User: What is the target, and where does the binder sit?

Reply: It is a bacterial CENP-V/GFA domain-containing protein. The site is a largely hydrophobic patch of strands and neighbouring loops. Every gain or loss in binding here, like every structure, is computed, not measured.

User: Here is the target: MESARLTGRCLCGAVHYGSPGPVLFSIVCHCRDCQRASGSGGVPVLGVPKPSFICQGPVKQSRIIGGSGLPAVRNFCGDCGSLLFGTPESAPEMVTIYVGSLDDPALFSPTAVLFVGQRPPWAKLATPLTEHETLPEH

And the starting 64-residue minibinder: DDDWAKKMSDDQFYFQVFLSRLALKQLKKNGEKDKDTYDKFARIFKRALKARGFGEEDIEFLLQ

Predicted complex (target, then binder):
């Protein structure tokens, strides 16, 4: 039996979640929507299948239509406001975990950096990764 | 049904397509272990693309 490989929580501990994986993707997104929603220079995220994702606690949602960047539905703790994960409306059954909410954020191993044209100069990663001005070419 | 695909901006929709393609490639690489998940994701992905007006040939290209 494979235990929950990825676990996380909000700042106050009222919301916690887990997933056995697999990790479907690991990216850093620098679009302005991600910056504004997180209050950071970019958002490191990883994806897991939704059916095996388990979450407990007072989660609230913020829904933005018409913007660009990561999935439009963002889940945060209703008690402390911590941004935890996204649930894309249109994608196959996936959850995009905001890496800062992981219990062990060192599990994050990004493979690509997106929207670097919108990245503030101070937000460049220390490790070399494939960088894209917006999205990789089809 | 798939009305959400019609309401999204082009940028949001293409970003969701990008993430879905990454997920499908990883599930396919994982092999038999994740075959059922791959099949479900691919079915949903194709349905969303059809709802947005993609033809069969374009859909098959995006699944490569």
């Amino acid at each position: 039996m494979e235990s929950a490989r990825l676990t996380g929580r909000c700042l106050c501990g009222a919301v916690h979640y887990g997933s056995p994986g697999p990790v479907l993707f690991s990216i850093v997104c620098h679009c302005r929507d991600c910056q504004r929603a997180s209050g950071s220079g970019g958002v490191p995220v990883l994806g897991v299948p939704k059916p095996s994702f388990i979450c407990q606690g007072p989660v609230k949602q913020s829904r933005i239509i018409g913007g660009s960047g990561l999935p439009a539905v963002r889940n945060f703790c209703g008690d402390c406001g911590s941004l935890l994960f996204g649930t894309p409306e249109s994608a196959p059954e996936m959850v995009t975990i905001y890496v800062g909410s992981l219990d062990d954020p060192a599990l994050f191993s990004p493979t690509a950096v997106l929207f670097v044209g919108q990245r503030p100069p101070w937000a460049k990663l220390a490790t070399p990764l494939t960088e894209h001005e917006t999205l990789p070419e089809h | 049904d798939d009305d959400w695909a019609k309401k999204m901006s082009d940028d949001q929709f293409y970003f969701q397509v990008f993430l879905s393609r990454l997920a499908l490639k990883q599930l396919k690489k994982n092999g038999e272990k994740d075959k059922d998940t791959y099949d479900k994701f691919a079915r949903i992905f194709k349905r969303a693309l059809k709802a947005r007006g993609f033809g069969e040939e374009d859909i098959e290209f995006l699944l490569q």

What do the swaps F18Y and A23L do?

Reply: Both sit in the binder's second helix, where Phe18 rests against target Leu114, Leu135 and Pro136, and Ala23 against target Leu24. The mutant is predicted to bind far worse, with no reliable placement on the target. Leucine may crowd a close contact, or tyrosine's hydroxyl may be costly to bury.

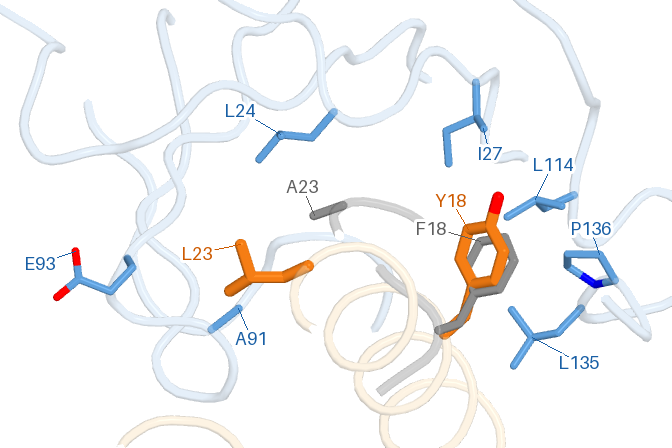
F18Y and A23L near target Leu24, Leu114 and Leu135, with old side chains gray, new ones orange and target residues blue. The close-ups each come from a single predicted structure, whose polar contacts are dashed; the discussion ignores those that don't recur across predictions.

User: What about Q12A with K40Y?

Reply: Gln12, in the second helix, touches target Gly66 and Gly67 and hydrogen-bonds to the latter's backbone; Lys40, in the third, has no steady partner. Predicted binding is stronger, making this the running best. The binder shifts: Ala12 meets target Pro71, Tyr40 meets target Pro51, and binder Leu27 and Thr37 reach target Pro22. Aromatic rings stack well on proline, which may help, though this mutant cannot separate the swaps.

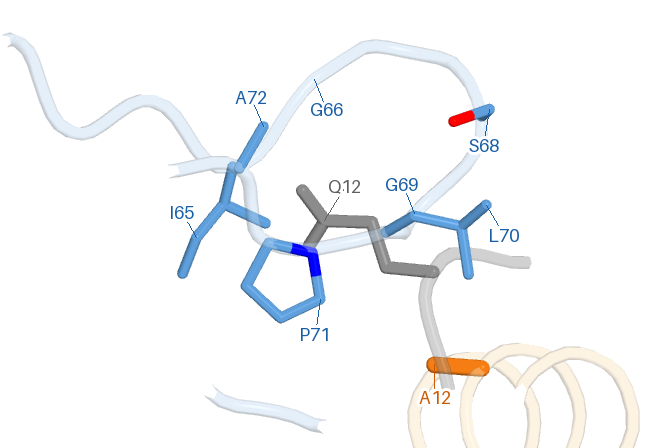
Q12A beside target Gly66, Leu70 and Pro71.

User: And K33L on that design?

Reply: Lys33 lies in a binder loop without lasting target contact. The mutant is far less likely to bind, by the model, and finds no convincing position. Contacts don't explain this; perhaps an exposed leucine unsettles the loop.

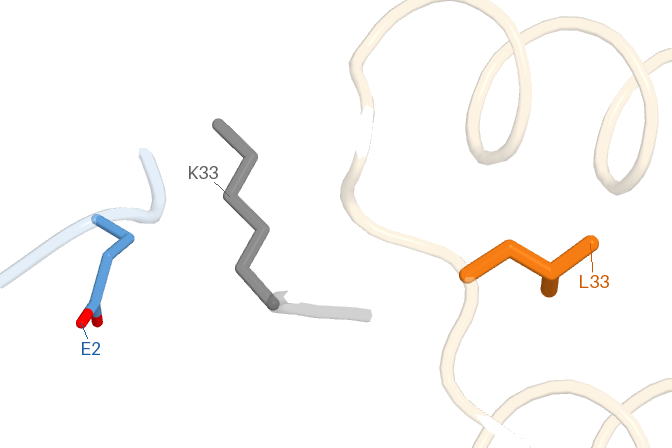
K33L, laid onto the earlier design's pose, with target Glu2.

User: How do L19F and L22I fare?

Reply: Both second-helix leucines lean on target Phe25. The pair underperforms in silico. Phe19 keeps that partner and adds target Leu114 and Leu135, but Ile22 only grazes the surface, and binder Phe18 loses target Leu114. The new shapes may disturb more packing than they add.

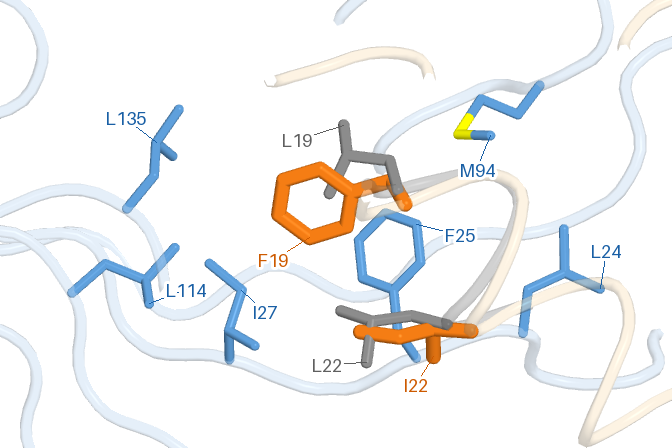
L19F and L22I around target Phe25, Leu114 and Leu135.

User: What happens with F41M and I44S?

Reply: In the third helix, Phe41 nestles among target Leu24, Pro49, Glu93 and Met94, while Ile44 touches that same glutamate. Predicted binding is about the same, so the running best stays. Met41 loses target Pro49, and Ser44 hydrogen-bonds to target Glu93, possibly offsetting the reduced packing.

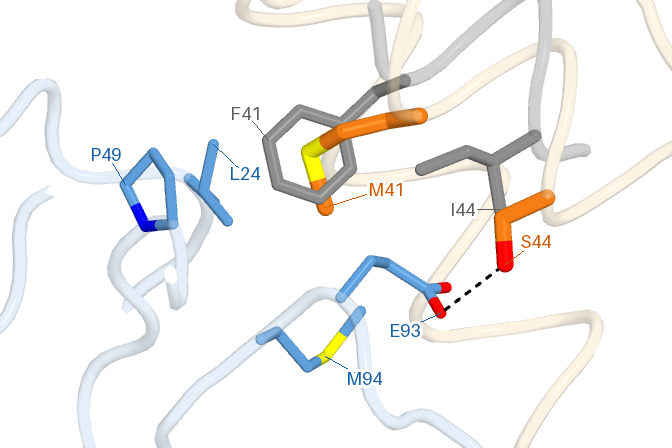
F41M and I44S near target Pro49, Glu93 and Met94.

User: What if A12Q restores the glutamine?

Reply: Ala12 touches target Pro71. The reversal leaves predicted binding essentially unchanged, and alanine stays. Gln12 contacts target Leu70 and Pro71 to no evident benefit. Since either residue serves, K40Y probably supplies the earlier gain.

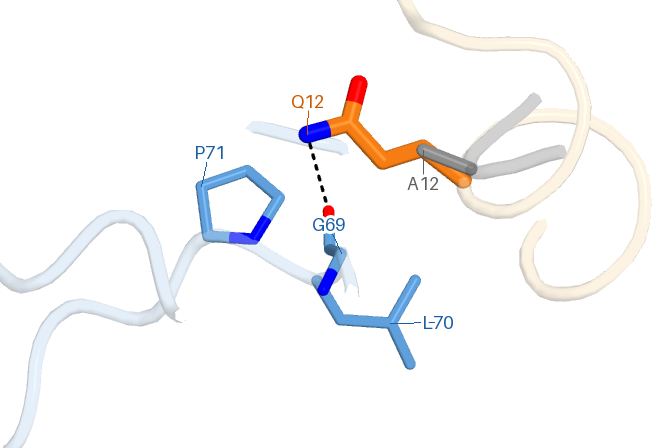
A12Q beside target Leu70 and Pro71.

User: And Y40F with F41A?

Reply: Tyr40 lies against target Pro51, and Phe41 occupies the pocket of target Leu24, Pro49, Glu93 and Met94. Predicted binding is far weaker, and no dependable complex emerges. Alanine probably leaves the pocket empty, although removing Tyr40's hydroxyl could contribute.

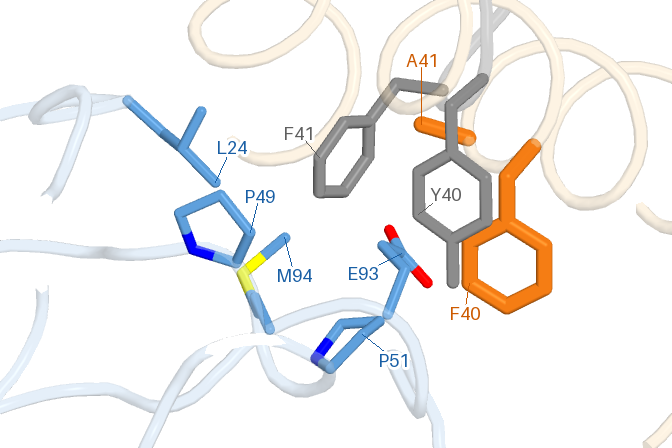
Y40F and F41A near target Leu24, Pro49 and Pro51.

User: What is the effect of F15I with Q26F?

Reply: Both lie in the second helix, where Phe15 rests on target Leu70 and Gln26 on target Leu24. The mutant is predicted to bind much worse, and its place on the target becomes uncertain. Isoleucine may lack the ring's reach, or the new phenylalanine may crowd target Leu24; the two effects cannot be told apart.

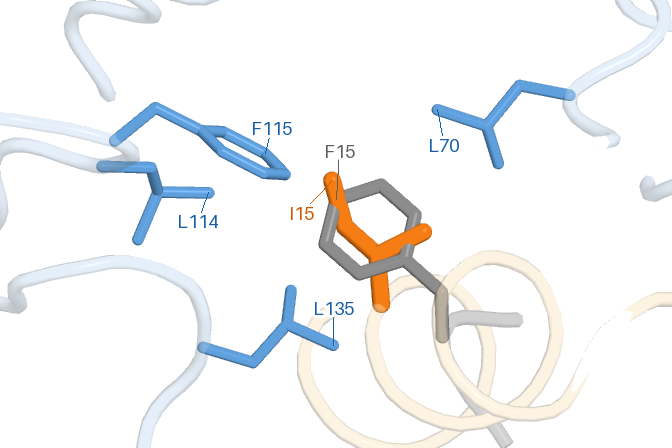
F15I near target Leu70, Leu114 and Phe115.

User: What does F41Y do alone?

Reply: It adds a hydroxyl to the ring that sits among target Leu24, Pro49, Glu93 and Met94. This mutant is predicted to bind better and becomes the running best. Tyr41 keeps all those partners and hydrogen-bonds to the backbone of target Glu93; binder Tyr40 also bonds to that residue. The likely advantage is a polar anchor added without sacrificing the ring's fit.

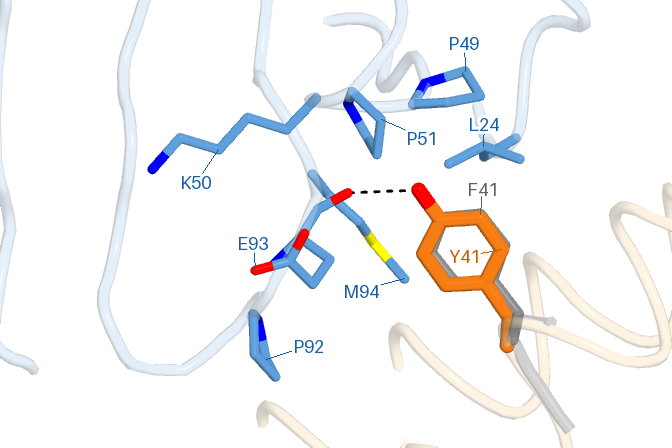
F41Y among target Leu24, Pro49, Glu93 and Met94.

User: How about Q16R and L27R?

Reply: Along the second helix, Gln16 touches target Ser90 and Pro92, and Leu27 covers target Pro22 and Leu24. The mutant underperforms badly in silico, with no trustworthy position on the target. A long, charged arginine may suit the leucine's nonpolar patch poorly, but either swap could be responsible.

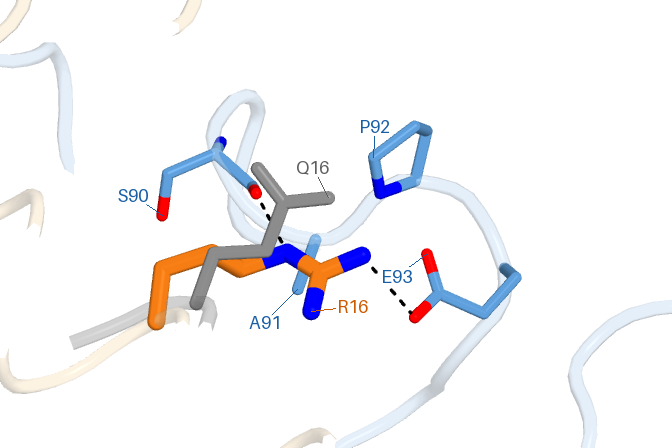
Q16R beside target Ser90 and Pro92.

User: And Y41I?

Reply: Tyr41 fills its pocket and bonds to target Glu93's backbone. With isoleucine, predicted binding is weaker. Ile41 touches only target Glu93, and the hydrogen bonds from binder positions 40 and 41 disappear. The shorter, branched side chain apparently cannot span the pocket.

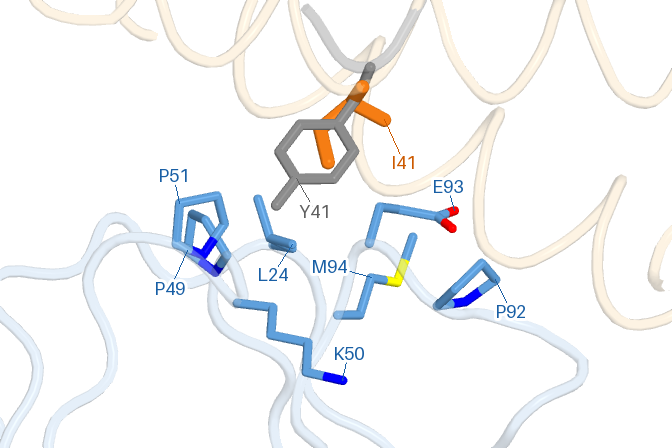
Y41I with target Leu24, Pro49, Glu93 and Met94.

User: What comes of Y14Q with Q16H?

Reply: Tyr14, in the second helix, only brushes target Leu135, while Gln16 meets target Ser90 and Pro92. The pair outperforms the running best in silico and is carried forward. Gln14 has no steady partner, whereas His16 hydrogen-bonds to target Ser90's backbone. That bond may secure the helix against the loop, but neither swap is tested alone.

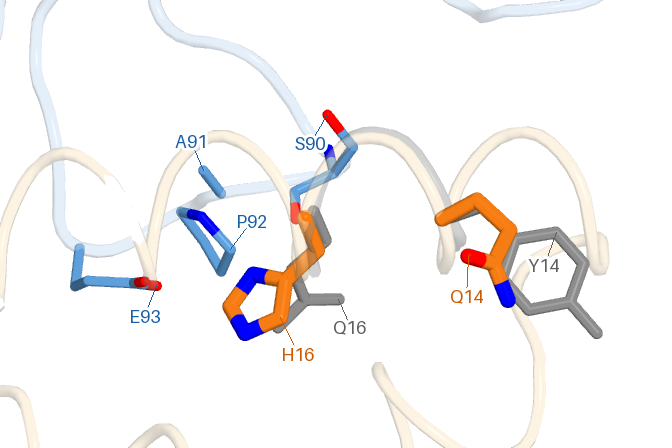
Y14Q and Q16H with target Ser90 and Pro92.

User: What about D11K and L22E?

Reply: In the second helix, Asp11 skims target Leu70 and Leu22 rests on target Phe25. The mutant is about as likely to bind, by the model, and is not kept. Lys11 lies along target Leu70 and bonds to target Ser68's backbone, while Glu22 makes only glancing contacts. A gain at one position may cancel a loss at the other.

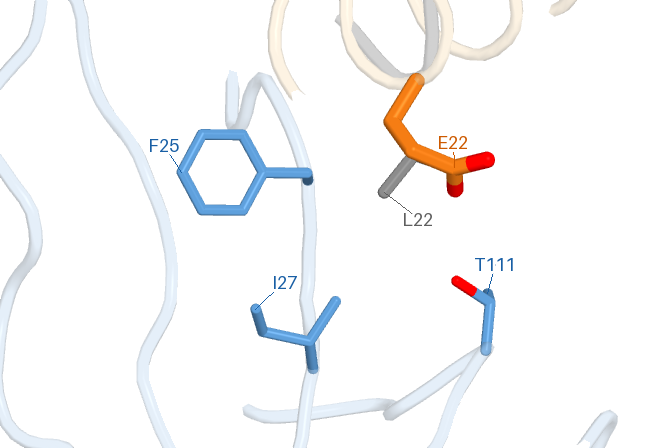
L22E near target Phe25 and Thr111.

User: And D11V with Y41H?

Reply: Asp11 scarcely reaches target Leu70, while Tyr41 has its pocket partners and backbone bond. Predicted binding holds roughly level, leaving the running best unchanged. Val11 contacts target Gly69 and Leu70; His41 keeps all the pocket partners without the bond. That bond therefore seems dispensable here, perhaps because the ring still fits and valine compensates.

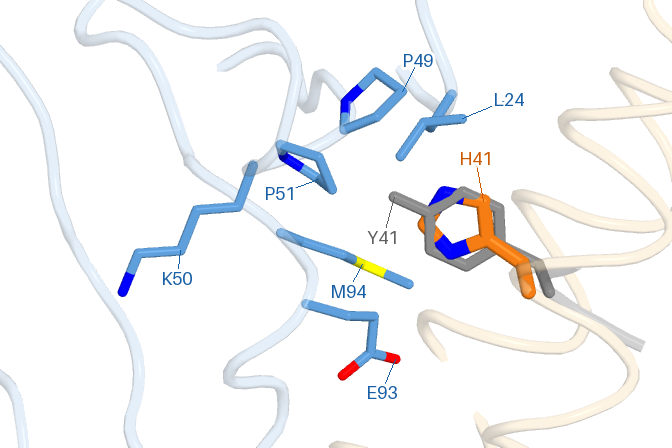
Y41H among target Leu24, Pro49, Glu93 and Met94.

User: How do T37F and Y41W compare?

Reply: Thr37 touches target Pro22, one helical turn from binder Tyr41 in its pocket. This mutant is predicted to bind far worse. Phe37 adds target Pro49, and Trp41 retains the pocket contacts, but the backbone bond goes and binder Tyr40 leaves target Pro51. Two enlarged neighbours may crowd this face of the helix.

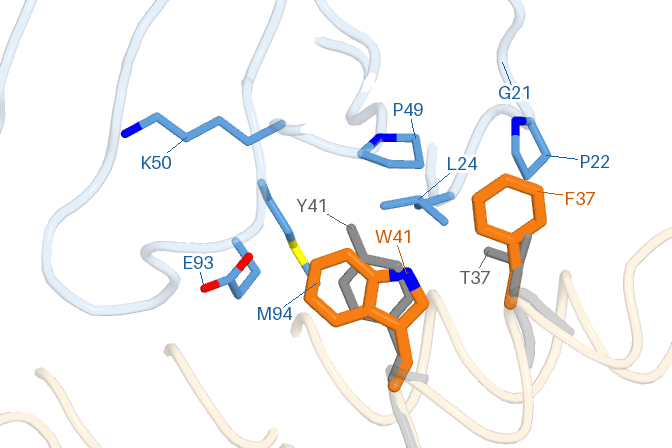
T37F and Y41W near target Pro22, Pro49 and Glu93.

User: What do A12I and A23F do?

Reply: Ala12 now lightly touches target Leu70 and Ser90, and Ala23 sits against target Leu24. Binding is far less likely, by the model, which cannot place the mutant with confidence. Both mutants that enlarge Ala23 share this result, suggesting limited room, though each carries a second swap.

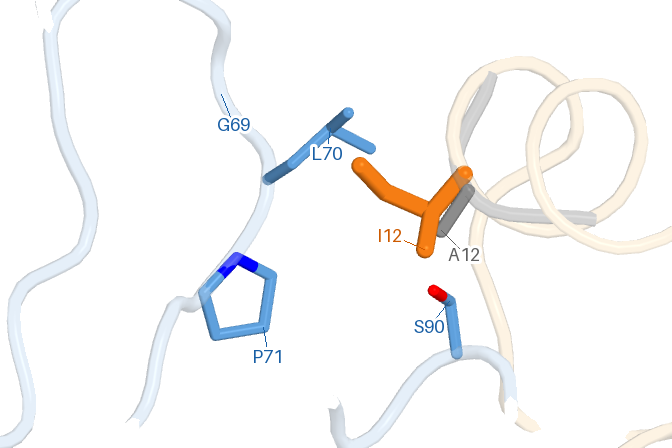
A12I, laid onto the earlier design's pose, near target Leu70 and Ser90.

User: And F18N with N30D?

Reply: Phe18 contacts target Leu114, and Asn30, late in the second helix, grazes target Pro22. Predicted binding is much weaker. Asn18 moves to target Leu135 and Pro136, bonding to the proline's backbone, while Asp30 has no stable contact. The new bond probably cannot replace the ring's hydrophobic burial, though the added charge may also matter.

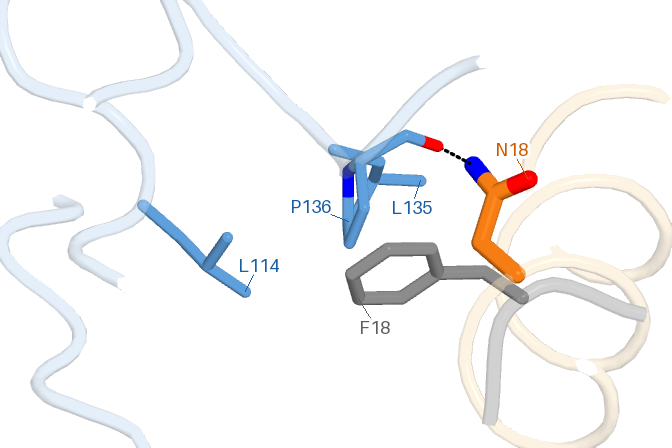
F18N near target Leu114, Leu135 and Pro136.

User: What about Y41E and I44N?

Reply: Tyr41 and Ile44 both touch target Glu93, with the tyrosine also filling the pocket. The mutant underperforms by a wide margin in silico. Asn44 keeps its contact, but Glu41 gives up the pocket packing and puts a negative charge near target Glu93. Repulsion and lost burial are the likely costs.

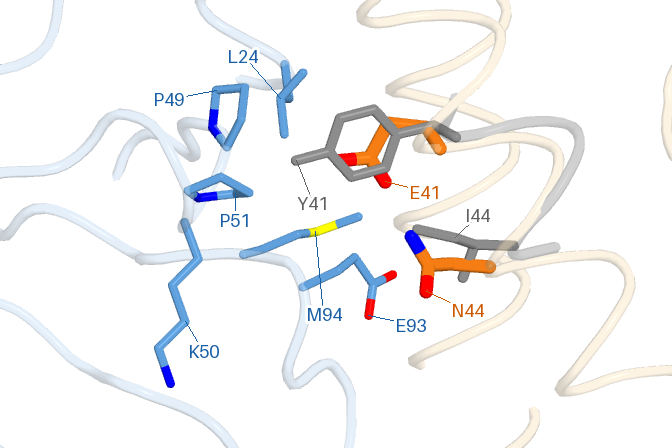
Y41E and I44N near target Pro49, Glu93 and Met94.

User: Which design is best overall?

Reply: The one carrying Q12A, Y14Q, Q16H, K40Y and F41Y. It is predicted to bind far better than the start, with a confidently modelled interface.

Its sequence: DDDWAKKMSDDAFQFHVFLSRLALKQLKKNGEKDKDTYDYYARIFKRALKARGFGEEDIEFLLQ

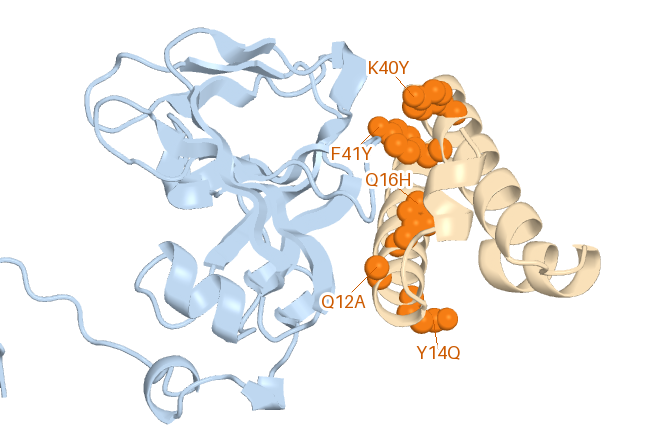
The whole final complex, with the target pale blue, the binder pale orange and side chains that differ from the start as orange spheres.

User: What does this target want from a binder?

Reply: The predictions favor two tyrosines on the third helix: Tyr40 against target Pro51, and Tyr41 among target Leu24, Pro49, Glu93 and Met94. At position 41, tyrosine beats phenylalanine and isoleucine directly, while histidine and methionine are tolerated in paired swaps.

On the second helix, they favor a hydrophobic face, with Phe15 on target Leu70, Phe18 on target Leu114, Leu19 and Leu22 on target Phe25, and a small Ala23 plus Leu27 on target Leu24. His16 adds a hydrogen bond to target Ser90's backbone, and position 12 accepts alanine or glutamine.

They disfavor leucine at binder loop position 33. With less certainty, because the swaps come in pairs, they also argue against bulk at 23, arginine at 16 or 27, replacing either second-helix phenylalanine named above, and a tiny, oversized or acidic side chain at 41.